Biochemist: A tryptophan on a short strand, beside two helices, marks this site on our target, a plasmid stabilization protein.

The target sequence is: MGKIRWTEKASNNLQAIHAYIAKDSKTYATRFIKSLIKATTKLEMMPRCGRIVPELESYKFREVIYQNYRIVYRIIEDTEDIEILAVVHGAREIKTAFRQEWEL

The starting minibinder, 66 residues long, is: MEELKRGFEAMAERMARKEPHLARVIYNIAMSVIDGAKGKSEGEQRAAYQFAYDFAADFHFIVFND

Structure prediction before any mutation:
Amino acid sequence: MGKIRWTEKASNNLQAIHAYIAKDSKTYATRFIKSLIKATTKLEMMPRCGRIVPELESYKFREVIYQNYRIVYRIIEDTEDIEILAVVHGAREIKTAFRQEWEL
Amino acid sequence: MEELKRGFEAMAERMARKEPHLARVIYNIAMSVIDGAKGKSEGEQRAAYQFAYDFAADFHFIVFND
């Protein structure tokens, strides 16, 4: 059973989402970040429950969705660890972010 | 209030050992709540620290519930 690991990029996405929502309510924004993180915890037991990301031409990228935010992850085959790669909103952002970030 | 501060910082340190990037963001969010109470009443500042502690404690159970 693998562990969930958050990349720096995905973690920074959470902070930016919090800052955006906190303009209206810090309490709600903080609760929302907790919910985003909580939505990934099932992946330790069910790593393949997220659908393959339809905008990407790779079967290595999966996602779980919480309230229109897409939490993109991959499974590290050697350890079964779950790597959270990005938390993004909308289809356009996922194509742009992943084309630039994972073409290396 | 000193107990809350000490407990909060201890939890933040434990989280950073396992999830350094996420722990940094959780710490920054909690500190933004505390900073938002700056200049308010002592009761409001205490409530902000309690909220930050509860947030970190809930997160600790969610992330490290092994």
């Amino acid at each position: 059973m693998g562990k969930i690991r958050w990349t720096e990029k995905a973690s920074n996405n959470l902070q930016a989402i919090h800052a955006y929502i906190a303009k209206d309510s810090k309490t709600y924004a903080t609760r929302f970040i907790k919910s985003l993180i909580k939505a990934t915890t099932k992946l330790e037991m069910m790593p393949r429950c997220g659908r393959i990301v339809p905008e990407l031409e790779s079967y290595k990228f999966r996602e779980v969705i919480y309230q229109n935010y897409r939490i993109v992850y991959r499974i590290i085959e050697d350890t079964e660890d779950i790597e959270i790669l990005a938390v993004v909103h909308g289809a356009r952002e996922i194509k742009t972010a992943f084309r630039q970030e994972w073409e290396l | 209030m000193e107990e809350l501060k000490r407990g909060f910082e201890a939890m933040a340190e434990r989280m950073a050992r396992k999830e350094p990037h996420l722990a940094r963001v959780i710490y920054n969010i909690a500190m933004s709540v505390i900073d938002g109470a700056k200049g308010k009443s002592e009761g409001e500042q205490r409530a902000a620290y309690q909220f930050a502690y509860d947030f970190a404690a809930d997160f600790h159970f969610i992330v490290f519930n092994d």

How is each replacement judged?

Structural biologist: Structures and binding outcomes alike come from computed models of the complex, with nothing measured. Each step alters the binder and is compared with the parent sequence, the best design so far.

Biochemist: Is D58E tolerated without loss of affinity?

Structural biologist: Yes, predicted affinity is about unchanged. Either acid on helix 3 rests against the target's K34 and forms a salt bridge with it, so the extra carbon seems to matter little. The parent sequence keeps D58.

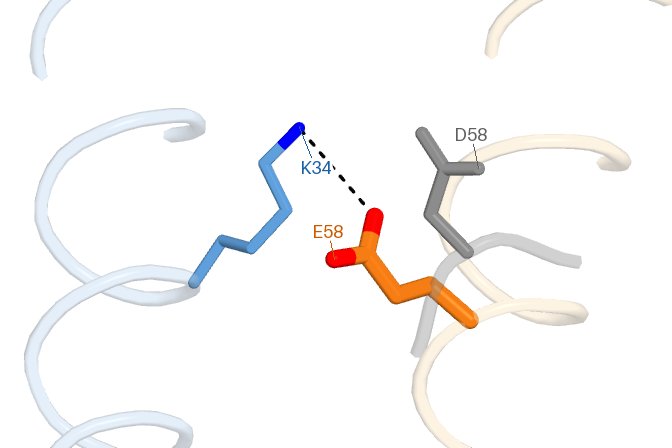
D58E beside target K34, with the old side chain gray, the new one orange and target residues blue. In every panel, a dashed line is a polar contact in that particular model; the discussion ignores those that don't recur across predictions.

Biochemist: Could H21N with R24D cost the binder some of its grip?

Structural biologist: Yes, the predicted grip loosens sharply. On helix 2, H21 lies against target T7 and E8, while R24 hydrogen-bonds to target N12. The variant cannot be placed reliably and is dropped. Lost ring packing or reversed charge could be responsible.

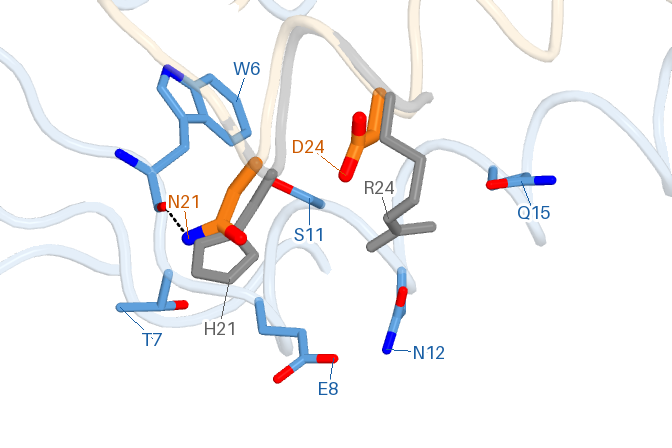
H21N and R24D near target T7, E8 and N12.

Biochemist: What should G36Q do to complex formation?

Structural biologist: It is predicted to leave it essentially unaffected. G36, on helix 2, only grazes target K26. Glutamine packs against that lysine and hydrogen-bonds to it, yet the added contact brings no clear benefit, and glycine stays.

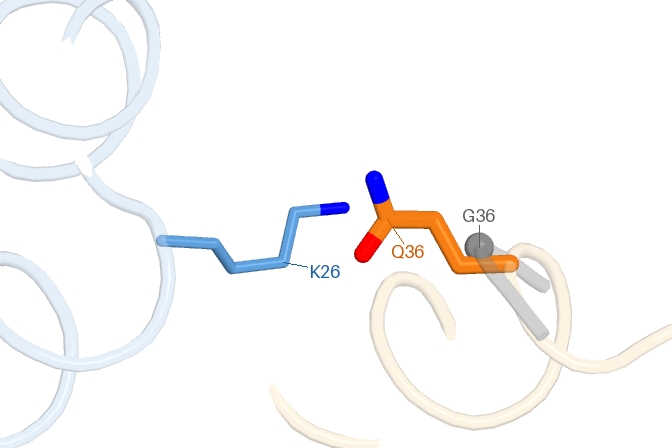
G36Q beside target K26.

Biochemist: Does affinity survive D66I?

Structural biologist: Yes, it is modelled as about the same. The binder's terminal D66 sits near the like-charged target E44. Isoleucine removes that pairing but finds no lasting contact, suggesting that relieving the repulsion is not enough. It is not kept.

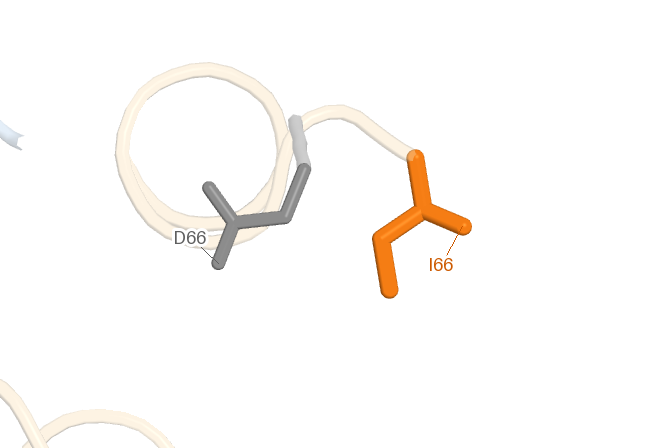
D66I, with the old binder laid onto the new pose and no target residue close enough to draw.

Biochemist: Might V25M loosen the grip?

Structural biologist: No, the predicted grip stays much as before. On helix 2, valine touches target S11 and Q15, whereas methionine touches L14 and Q15. Other contacts slip, including binder I29 against target I33, so this looks like an even trade. Valine remains.

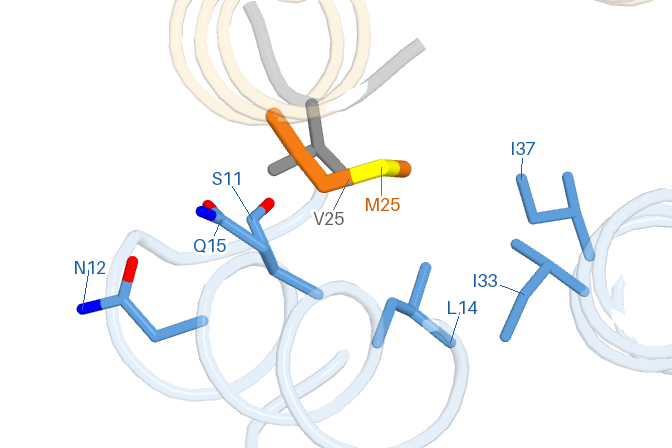
V25M among target S11, L14, Q15 and I33.

Biochemist: How would L22Y with R24G affect complex formation?

Structural biologist: It is predicted to be strongly disfavoured. L22, on helix 2, nestles against the target's tryptophan, W6, and against I37, while its backbone hydrogen-bonds to target S11. Tyrosine may crowd that spot, and glycine gives up the side chain that bonds to target N12. No dependable pose emerges, and both are discarded.

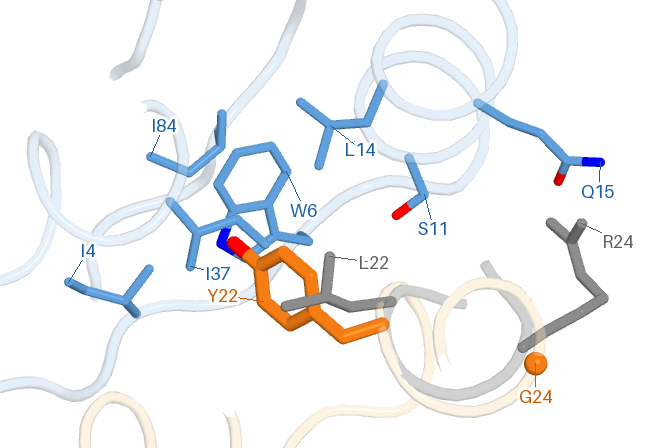
L22Y and R24G laid onto the earlier pose, near target W6, S11 and I37.

Biochemist: Are E19V and D58K tolerated together?

Structural biologist: No, predicted affinity falls. The binder's loop residue E19 lies along target R5 and hydrogen-bonds to the W6 backbone, whereas valine merely brushes target I4. Lysine at 58 still touches target K34, but puts a like charge where the salt bridge was. Either loss could matter, and both acids stay.

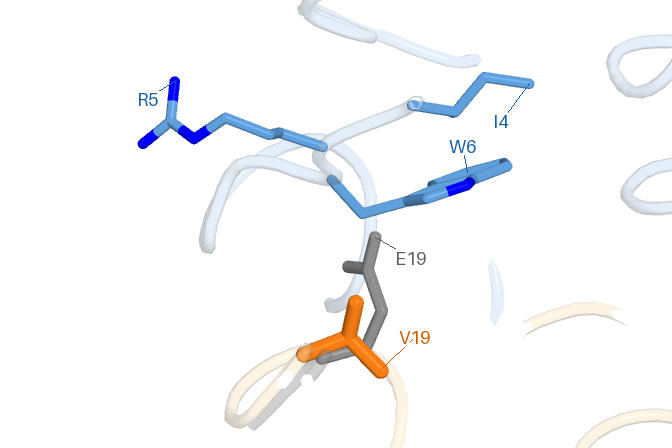
E19V beside target I4, R5 and W6.

Biochemist: Could L22V with I62Q weaken the hold?

Structural biologist: Yes, the modelled hold weakens. Valine keeps the contacts with target W6 and S11 but no longer reaches I37. Position 62, on helix 3, only skims the target with either residue. I suspect the shorter side chain at 22, though the pair cannot establish that. Neither is retained.

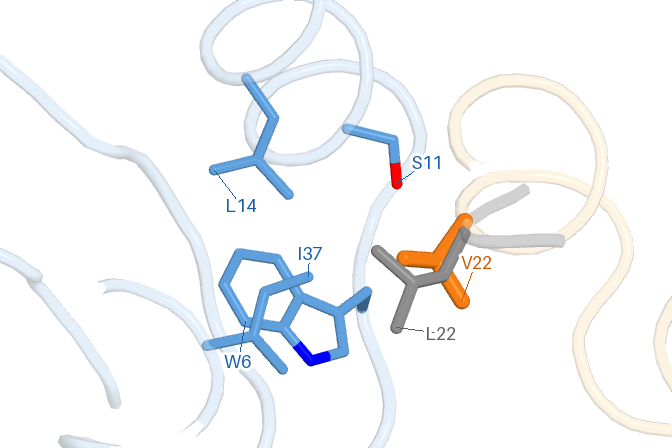
L22V among target W6, S11, L14 and I37.

Biochemist: What is the prediction for I26F with I62N?

Structural biologist: Complex formation is predicted to be heavily disfavoured. I26 on helix 2 scarcely meets target I37, and I62 scarcely meets target T41, so these contacts don't explain it. Phenylalanine might disturb the binder's own packing, but there is no trustworthy pose to inspect. The parent sequence stands.

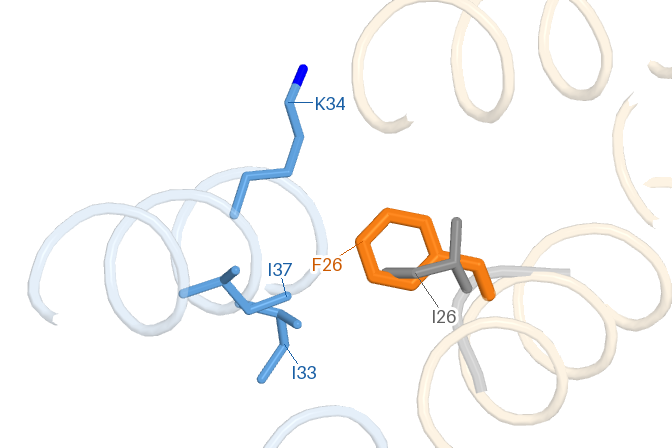
I26F near target I33, K34 and I37.

Biochemist: Can the binder take I29Q without losing affinity?

Structural biologist: No, the predicted loss is large. I29 projects from helix 2 against target H18, T30 and I33. Glutamine would bring a polar amide into that snug patch, perhaps without hydrogen-bond partners. The variant has no reliable placement and is set aside.

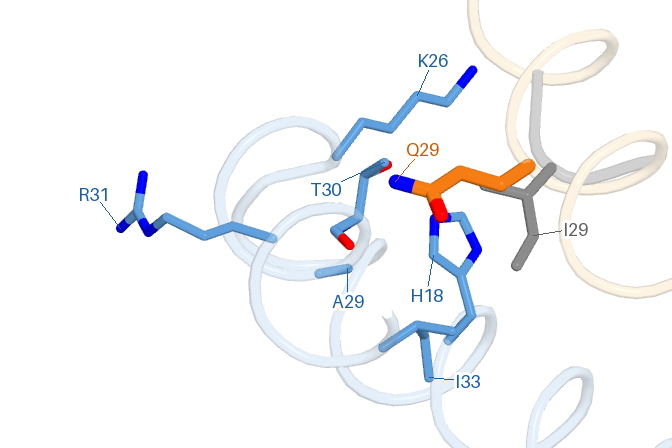
I29Q laid onto the earlier pose, near target H18, T30 and I33.

Biochemist: Could I29T cost some grip?

Structural biologist: No, the computed grip is about the same. Threonine still meets target H18 and makes a backbone hydrogen bond with T30, while binder V33 picks up target K26 and T27. Like isoleucine, threonine branches at its beta carbon, which may preserve the fit. Without a gain, I29 stays.

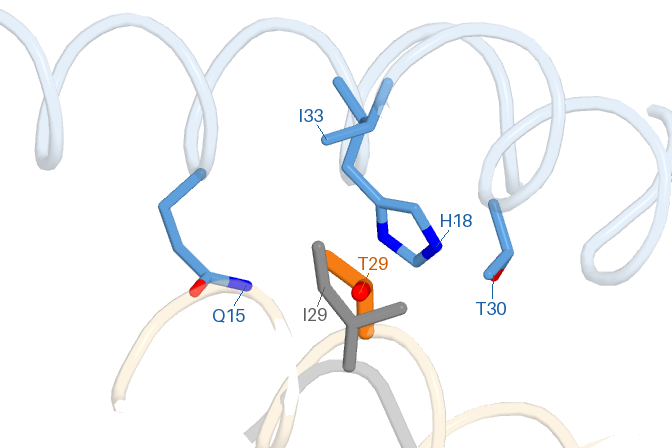
I29T among target Q15, H18, T30 and I33.

Biochemist: And how does complex formation respond to I29N?

Structural biologist: It is predicted to be strongly disfavoured, with no convincing arrangement against target H18, T30 and I33, so the parent sequence is unchanged. Asparagine is polar and similar in size to threonine, but lacks the beta branch and methyl group. I infer that shape and some nonpolar surface matter here.

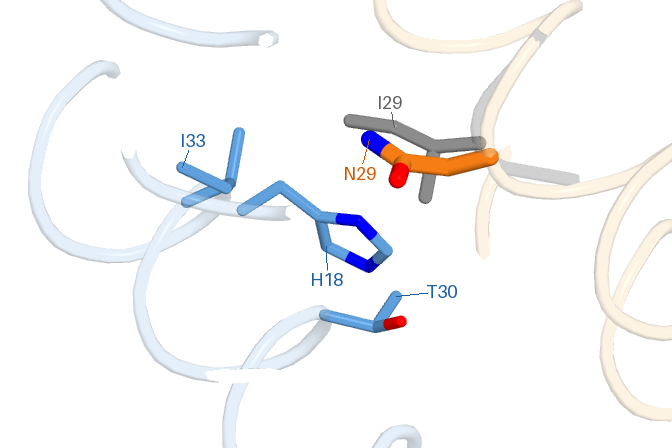
I29N laid onto the earlier pose, beside target H18, T30 and I33.

Biochemist: Is F59L tolerated without loss of affinity?

Structural biologist: Yes, and predicted affinity even improves greatly. Phenylalanine on helix 3 contacts target I37, while leucine contacts both K34 and I37. Binder V33 also gains target K26 and T30, and binder F51 gains target R31. The smaller side chain may let both helices settle more closely. F59L enters the parent sequence.

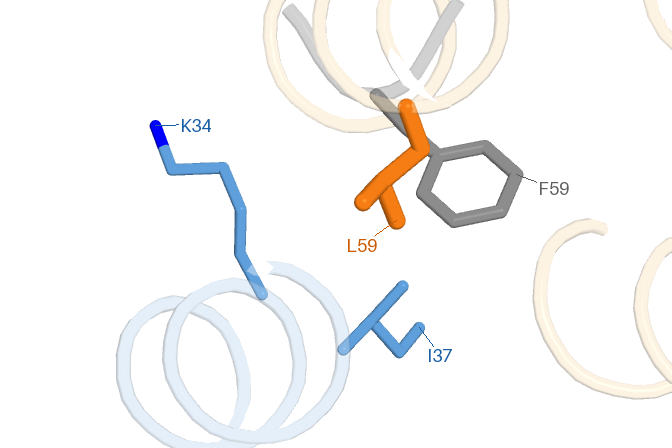
F59L beside target K34 and I37.

Biochemist: Might N28G with D58I loosen the grip?

Structural biologist: Yes, it is expected to loosen. Glycine on helix 2 loses the hydrogen bond to target Q15 and may destabilize the helix. Isoleucine touches target K34 but cannot form the salt bridge, and binder L22 slips off target I37. The blame cannot be divided, and neither replacement is kept.

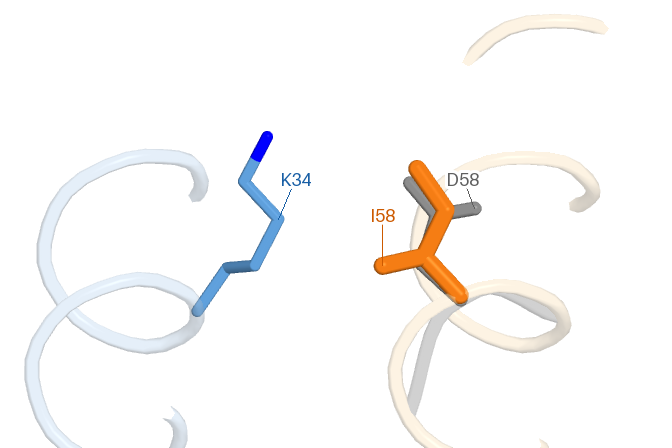
D58I beside target K34.

Biochemist: What do you expect of F64M with D66Q?

Structural biologist: Complex formation is predicted to be favoured. Position 64 on helix 3 has no lasting target contact before or after. Nor does D66 in this parent sequence, but glutamine settles against target I4 and E44. A longer, neutral side chain plausibly suits that acidic neighbour, although M64 could help indirectly. Both are carried forward.

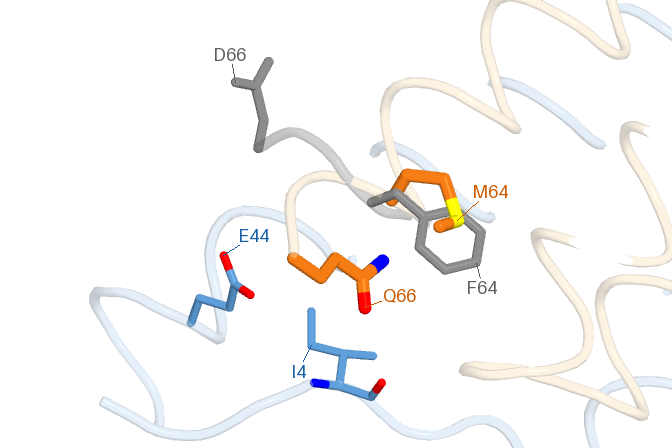
D66Q and F64M with target I4 and E44, the old binder laid onto the new pose.

Biochemist: Does affinity hold up with S32D?

Structural biologist: Yes, predicted affinity is about level. Aspartate on helix 2 preserves the backbone hydrogen bond to target K26 and adds packing and a salt bridge there. The cost of pulling water away from the charges may cancel the benefit. Serine stays.

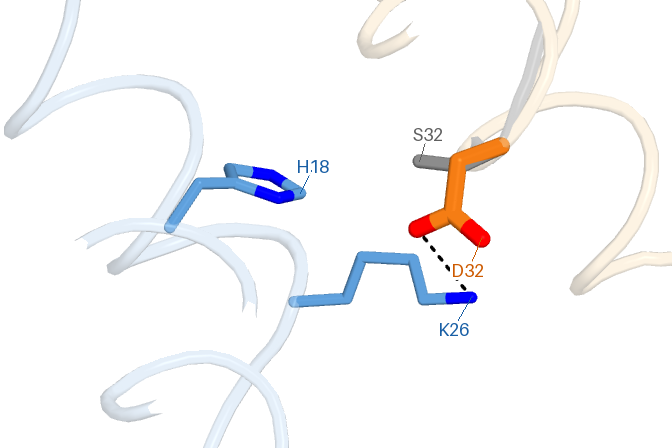
S32D near target H18 and K26.

Biochemist: Could I29Y with L59Y cost the binder some grip?

Structural biologist: Yes, a great deal in the prediction. Binder I29 fits against target H18, T30 and I33, and binder L59 against target K34 and I37. Bulky tyrosines might hold the helices off that surface, but the pose is too uncertain to tell. Both are dropped.

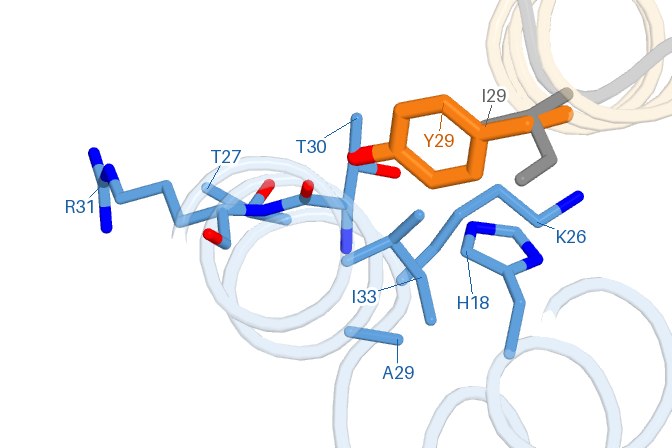
I29Y near target H18, T30 and I33.

Biochemist: How should F51V with F55G affect complex formation?

Structural biologist: It is predicted to be strongly disfavoured. On helix 3, F51 covers target T27, T30 and R31, and F55 covers T30 and K34. Valine and glycine hardly reach the target, and helix 2 loses contacts too. The rings probably supply broad packing, though glycine may also weaken the helix. Both phenylalanines stay.

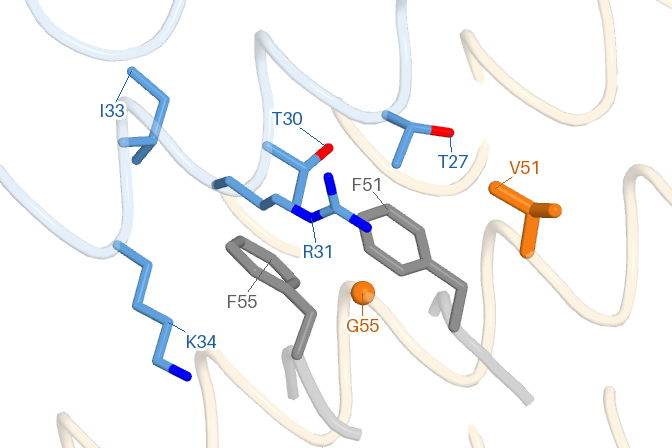
F51V and F55G facing target T27, T30, R31 and K34.

Biochemist: Which design comes out best overall?

Structural biologist: The one carrying F59L, F64M and D66Q, which is predicted to bind far better than the start, with a confidently modelled interface.

Its sequence is: MEELKRGFEAMAERMARKEPHLARVIYNIAMSVIDGAKGKSEGEQRAAYQFAYDFAADLHFIVMNQ

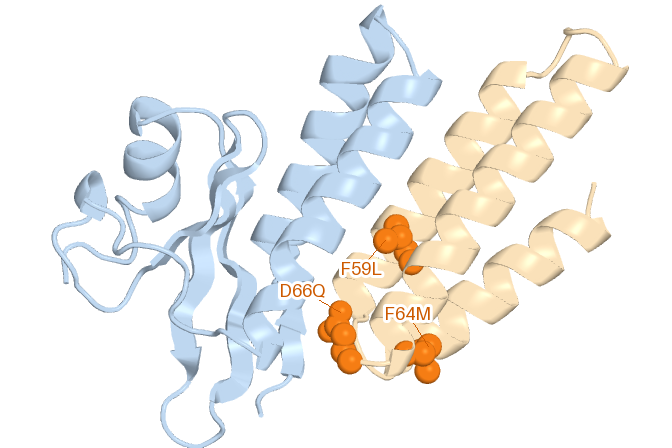
The whole final complex, with the target pale blue, the binder pale orange and the side chains from F59L, F64M and D66Q as orange spheres.

Biochemist: So what does this target want from a binder?

Structural biologist: The predictions favour a closely fitted nonpolar face. That means leucine at 59 against target K34 and I37, a beta-branched residue at 29 against target H18 and T30, leucine at 22 spanning target W6 and I37, and aromatic rings at 51 and 55 around target T30.

Around that face, they favour keeping an acid at 58 for target K34, and binder E19, H21, R24 and N28 along the target stretch from R5 to Q15. Glutamine at 66, near target E44, is favoured in company with methionine at 64. Apart from positions 29 and 59, these preferences rest largely on paired replacements, so they are less certain.

The models argue against amides at 29 and, with the same caution, against large rings at 22, 26, 29 or 59, shrinking 22, 51 or 55, and removing the acid at 58. Extra polar contacts to target K26 are tolerated but bring no clear predicted gain.